Side-chain substitutions in a minibinder against Immunity protein 50

Target, Immunity protein 50: MKFPSTNDFLEEFGIEPAEVDPSLALCRYIKTSKNSGLEVEISFSAVIGSFQVVLRLAMQEIAIISSENVKAIELVRDNSGAGVRVVFDICETTSEARVTLEPEVSCQWWTLRDV

Starting binder: EIEFEFEDGDFEIRIESYRDDGGVVVVIEISIRDGTFQFFFDDDDDDDDDFDVAFFVNFDDDRLFLFIRDDDDNTAVTLAFNLDALLQ

Modelled complex:
């Protein structure tokens, strides 16, 4: 199981966690989009194997997205943006989530199709 | 079959769930100002393991829930939307 460290987040995004609980290997990060005021909160726990995104606008929750059975979380950066990539399982099928934090916030969840 | 569509100013939410020859397909698209959010779940295997999709509205809180579950009734993905917040 592979999860990013707080140093990895600091190096990549220049942010420190809003919360750390070492007993659960839990980290929580908050980022606000500059253009929209949309706030994204990412939390994950390597002990629980979970990943959660909360979206807020004007300090009010508008959406919560949670994934279970998380296998890996990676920090990713390419020409289109930077964020996190999450790998988890649904019904014997590998699924992925991508949460982009820069330059704009976006989230994608999908199942991988059979080849 | 489920079809939900909401649009107000900077917000757009579209949720479809339907059954085709390969099983259940769920497509969710959300736009919130500069953010884009896409969810695509497709159960197109020949095996017997299908997603279950549960879709509920809590009328007291104006919340919309969508759960993606495996056949063992384990929830793999949960989405919850606060519709009252979106109407502000």
């Amino acid at each position: 199981m592979k999860f990013p460290s707080t140093n990895d987040f600091l190096e990549e995004f220049g942010i420190e966690p809003a919360e750390v609980d070492p007993s659960l290997a839990l980290c929580r990060y908050i980022k606000t989009s500059k253009n929209s005021g949309l706030e994204v909160e990412i939390s994950f726990s390597a002990v629980i194997g979970s990943f959660q995104v909360v979206l807020r606008l004007a300090m009010q929750e508008i959406a919560i997205i949670s994934s279970e059975n998380v296998k890996a979380i990676e920090l990713v950066r390419d020409n289109s943006g930077a964020g996190v990539r999450v790998v988890f399982d649904i019904c014997e099928t590998t699924s992925e989530a991508r949460v982009t934090l820069e330059p704009e916030v976006s989230c994608q969840w999908w199942t991988l199709r059979d080849v | 079959e489920i079809e939900f569509e909401f649009e107000d100013g900077d917000f757009e939410i579209r949720i479809e769930s339907y059954r085709d020859d390969g099983g259940v397909v769920v497509v969710i698209e959300i736009s919130i100002r500069d953010g884009t959010f896409q969810f695509f779940f497709d159960d197109d295997d020949d095996d017997d393991d299908d997603f279950d999709v549960a879709f509920f509205v809590n009328f007291d809180d104006d919340r919309l829930f969508l759960f993606i579950r495996d056949d063992d009734d384990n929830t793999a993905v949960t989405l919850a939307f606060n519709l009252d917040a979106l109407l502000q």

All structures, and all verdicts on whether binding rose, fell or held, were computed rather than measured.

Variant 1. G35N/Q38S/D42Q altered the starting binder's fourth strand. G35 had grazed target V105, Q38 had hydrogen-bonded to target Q108, and D42 had formed a salt bridge with target R113. The combination was judged a likely improvement and became the reference for comparison. N35 hydrogen-bonded to target S36 and the V105 backbone and lay against L38 and V105. S38 and Q42 kept only backbone bonds. The asparagine's contacts may have outweighed these losses, but no substitution was tested alone.

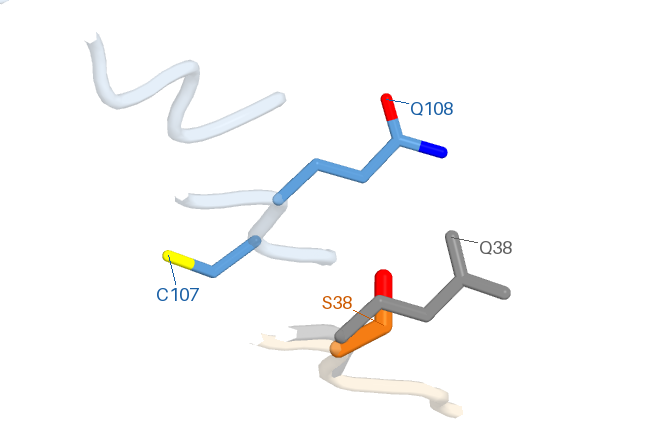
Binder Q38S beside target C107 and Q108, with the old side chain gray, the new one orange and target residues blue. Throughout, dashed lines are the polar contacts of just the one model drawn; the text goes by what most predictions agree on, which may be fewer bonds.

Variant 2. A76L enlarged a seventh-strand residue that had touched target I90 and made backbone hydrogen bonds to S67 and N69. With leucine here, engagement was predicted to be enhanced, and the substitution was kept. L76 retained the S67 and I90 contacts, probably covering the hydrophobic isoleucine more fully. Elsewhere, binder Q42 now paired backbone to backbone with target T111 and R113.

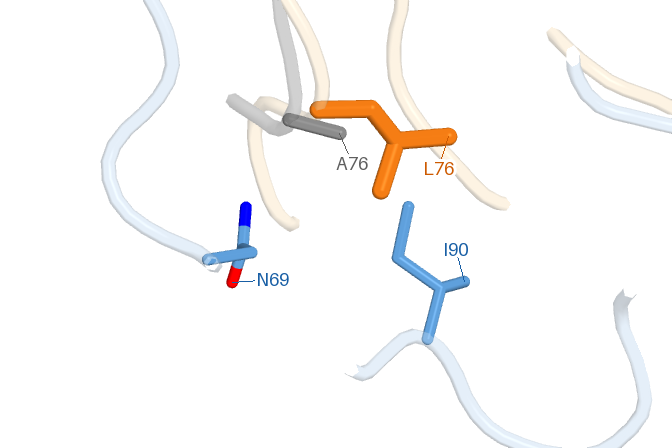
Binder A76L near target N69 and I90.

Variant 3. A80R replaced a seventh-strand alanine whose backbone had paired with target I64. Predicted binding suffered, and the reference stood. R80 kept the pairing, leaned against I64 and formed a salt bridge with target E61, but binder R63 lost its own bridge to that glutamate. The new arginine seemed merely to have displaced an existing partner.

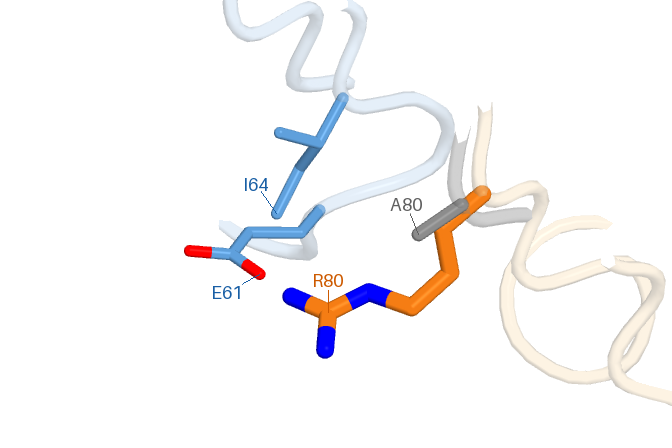
Binder A80R near target E61 and I64.

Variant 4. D10Y/D49E/L79N changed two loops and the seventh strand. D10 had brushed target L57, D49 had made a backbone hydrogen bond to target R113, and L79 had rested against target I65. Computed affinity decreased sharply, and the variant was dropped. No reliable complex could be modelled. A polar amide facing hydrophobic I65 was a plausible cause, inseparable from the loop substitutions.

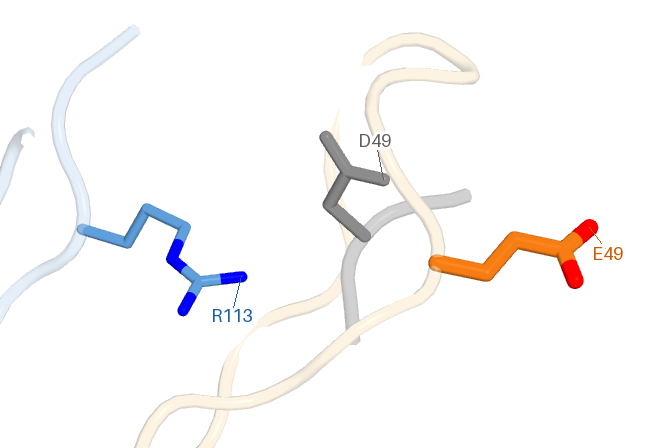
Binder D49E near target R113, with the variant superposed on the earlier design's pose.

Variant 5. Q42F altered the fourth-strand residue paired with the backbones of target T111 and R113. The computed call was worse, so glutamine stayed. F42 lay against R113 but kept only a backbone bond to T111, while binder D43 and F51 lost their packing with R113. The ring may have crowded its neighbors and frayed the end of the strand pairing.

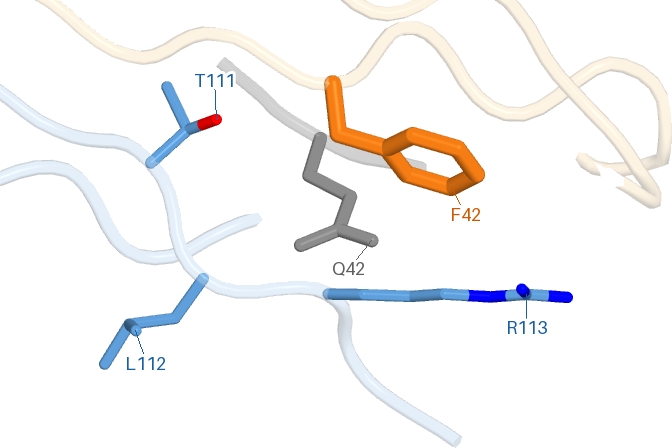
Binder Q42F beside target T111, L112 and R113.

Variant 6. F41H/A80D changed a fourth-strand residue touching target T111 and the alanine paired with target I64. The combination was a likely setback and was discarded. Both contacts survived, but binder F39 lost target I65, and binder R33 lost target L57 and its bond to S36. Greater polarity at either site may have been unwelcome, though neither was isolated.

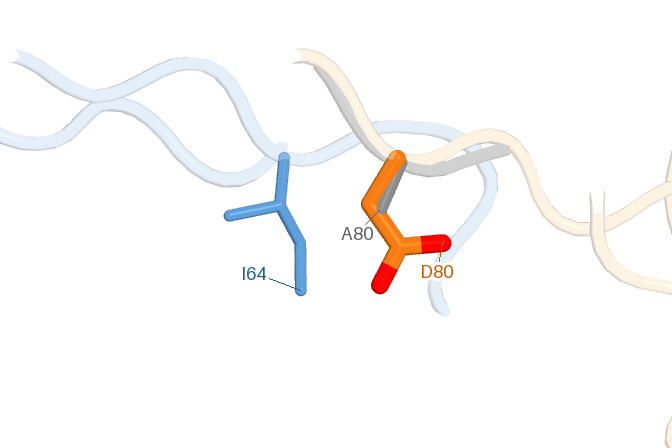
Binder A80D beside target I64.

Variant 7. R33Q/L76Y replaced a loop arginine that had touched target S36 and L57 and hydrogen-bonded to the S36 backbone, along with the leucine against target I90. With both in place, engagement was expected to be impaired, and neither was retained. Q33 merely touched S36. Y76 reached target C91 as well as I90, but binder Q42 lost its pairing with target T111 and R113. Either the shorter reach at 33 or the bulk at 76 could have been responsible.

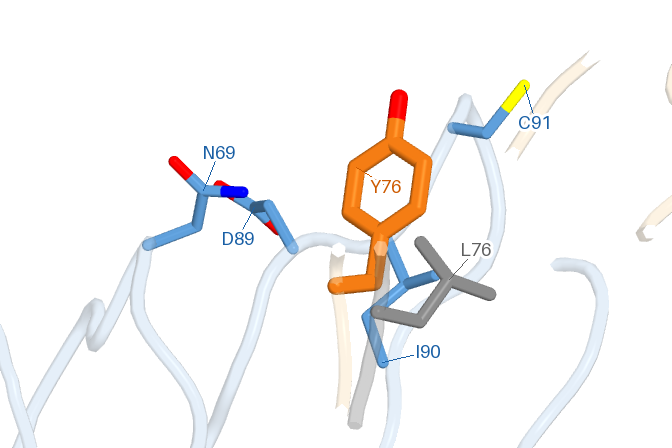
Binder L76Y near target N69, D89, I90 and C91.

Variant 8. D70S removed a loop charge that had only skimmed target R113. Modelled binding weakened, and aspartate was kept. S70 grazed target C91 instead, and binder Q42 again lost its pairing with target T111 and R113. The acid may have helped to steady the arginine from a distance, although such marginal contacts explained little.

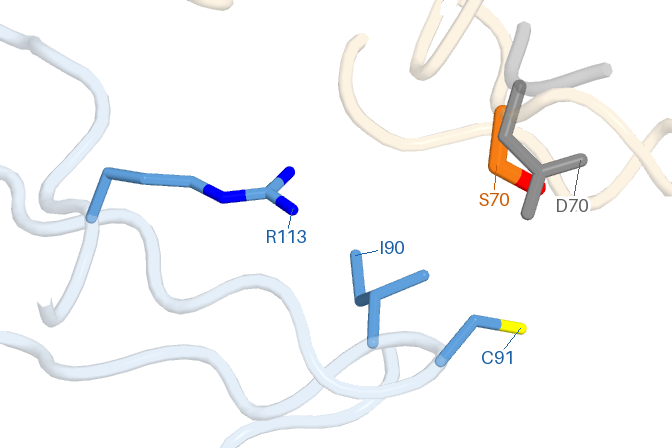
Binder D70S near target I90, C91 and R113.

Variant 9. D44H changed another loop aspartate at the fringe of target R113. Predicted affinity was maintained, leaving the reference as it was. H44 made equally slight contact, suggesting that this position contributed little.

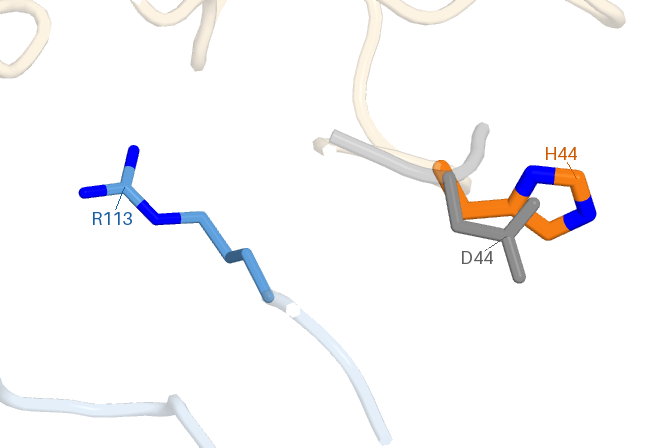
Binder D44H near target R113.

Variant 10. R33M/V77T/F81H replaced the arginine against target S36 and L57 and two seventh-strand residues, V77 against target W109 and F81 against target A63. The computed call was much worse, and the variant was set aside. No trustworthy binding mode emerged. Methionine lacked arginine's hydrogen-bonding group, and the other substitutions put polar atoms at hydrophobic contacts, so any of them might have contributed.

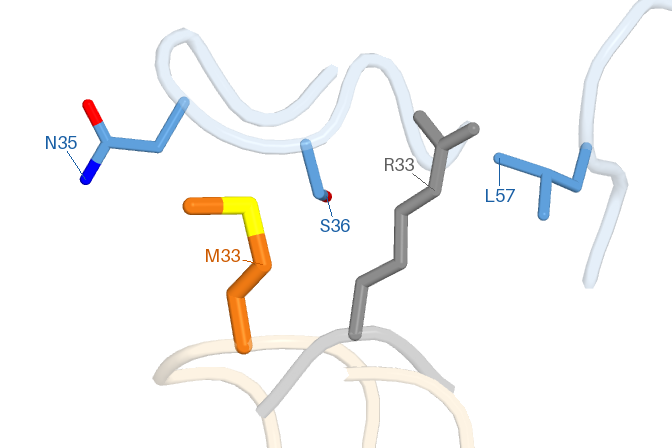
Binder R33M near target N35, S36 and L57.

Variant 11. E1N/L79V changed the first residue, which had no stable target contact, and the leucine against target I65. The pair was a likely improvement and became the reference. N1 stayed out of the interface, V79 still met I65, and binder I32 gained contact with target I62. Valine suits β-strands and preserved the hydrophobic contact, making it the more plausible contributor, though it was not tested alone.

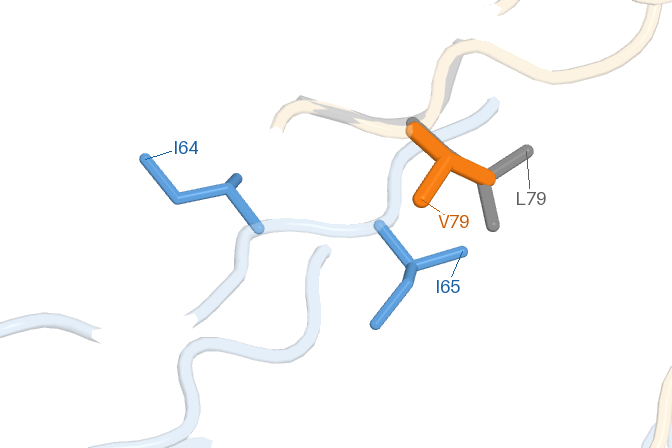
Binder L79V beside target I64 and I65.

Variant 12. I32R/F40M replaced a third-strand isoleucine nestled among target L38, L55 and I62, and a fourth-strand phenylalanine touching target W110 and L112. Engagement was predicted to be severely impaired, and the variant was rejected. R32 left L55 and I62 and hydrogen-bonded to the target S36 backbone, while binder R33 lost that bond. M40 kept only its backbone pairing with target W109 and T111. A charge in the hydrophobic cluster was the likeliest, though unproven, cause.

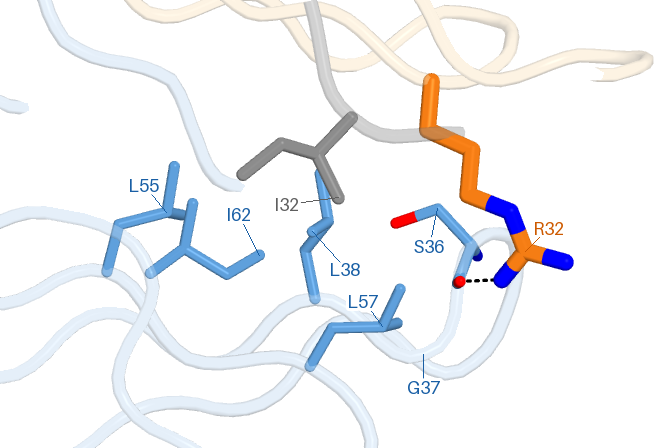
Binder I32R among target S36, G37, L38, L55, L57 and I62.

Variant 13. F39L altered the fourth-strand residue lying against target I65 and W109. Predicted binding improved, and leucine entered the reference. L39 touched the same partners, so the contacts did not explain the gain. A smaller, more flexible hydrophobic side chain may simply have fitted better.

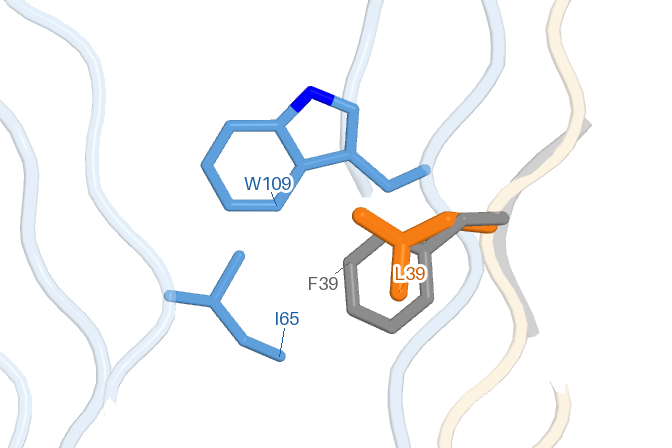
Binder F39L against target I65 and W109.

Variant 14. F40V shortened a residue that had touched target L112 and paired with the backbones of W109 and T111. Computed affinity held level, and the reference kept phenylalanine. V40 lost L112 but preserved the pairing. The backbone thus appeared to matter more than the ring, which strengthened the suspicion on I32R in variant 12.

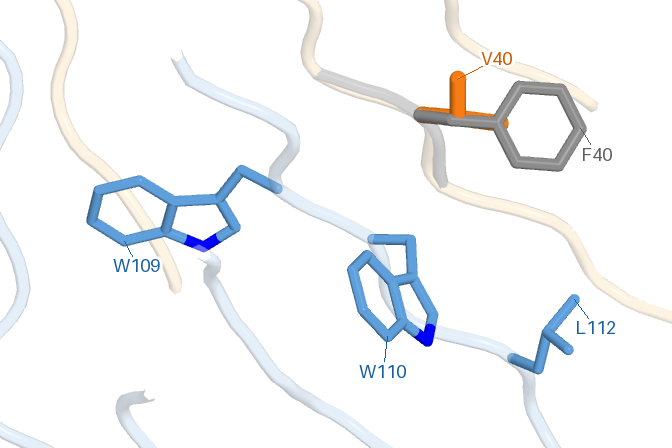
Binder F40V beside target W109, W110 and L112.

Variant 15. D43A/A80V changed a fourth-strand aspartate salt-bridged to target R113 and the alanine paired with target I64. The computed call was far worse, and both were discarded. A43 made no lasting contact, whereas V80 kept its pairing. Binder D10, F11 and I32 lost contacts with target L57, I62 and L55, respectively. The missing salt bridge or the added bulk at 80 may have unsettled the interface.

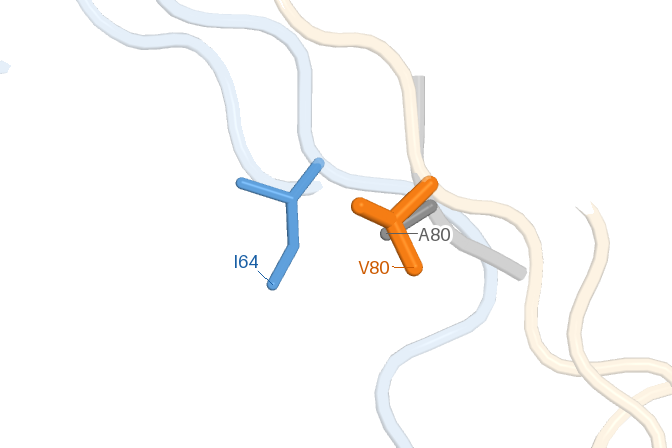
Binder A80V beside target I64.

Variant 16. F37V/A80L replaced a fourth-strand phenylalanine surrounded by target L38, V40, L55, S106 and C107, together with the alanine opposite target I64. This was likely a major setback and was not adopted. No dependable complex was predicted. Valine was probably too small to fill the ring's place, although leucine at 80 may have shared the blame.

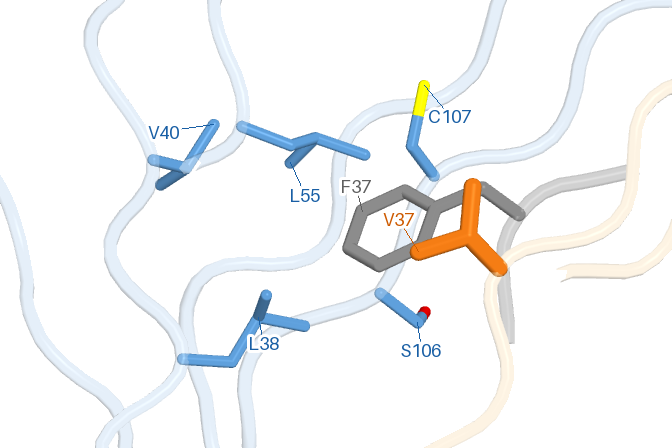
Binder F37V among target L38, V40, L55, S106 and C107.

The best design was variant 13, carrying E1N/G35N/Q38S/F39L/D42Q/A76L/L79V. Its interface was modelled with confidence, and it was predicted to bind far better than the starting binder.

Final binder: NIEFEFEDGDFEIRIESYRDDGGVVVVIEISIRDNTFSLFFQDDDDDDDDFDVAFFVNFDDDRLFLFIRDDDDNTLVTVAFNLDALLQ

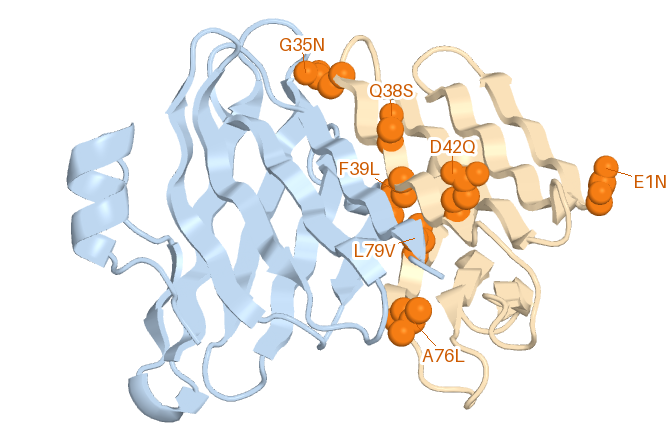
The whole final complex, with the target pale blue, the binder pale orange and side chains that differ from the start as orange spheres.

The predictions favored a binder that paired with two target strands, using residues 36 to 42 along target C107 to R113 and residues 78 to 82 along target S66 to I62. Between these pairings they favored hydrophobic side chains of suitable size: leucine at 39 against target I65 and W109, and leucine at 76 against target I90. Variants with several substitutions also pointed to binder I32 and F37 in the patch around target L38 and L55, and to V77, V79 and F81 facing target W109, I65 and A63. At the edges, the favored design placed binder R33 and N35 by target S36, R63 by target E61, and Q42, D43 and D70 near target R113.

Binder positions 40 and 44 tolerated the substitutions tested there alone. The predictions argued against a ring at 42 and, less directly, against polar or charged groups at hydrophobic contacts and a small residue at 37. Every variant that replaced binder A80 was predicted to bind worse, although only arginine was tested by itself.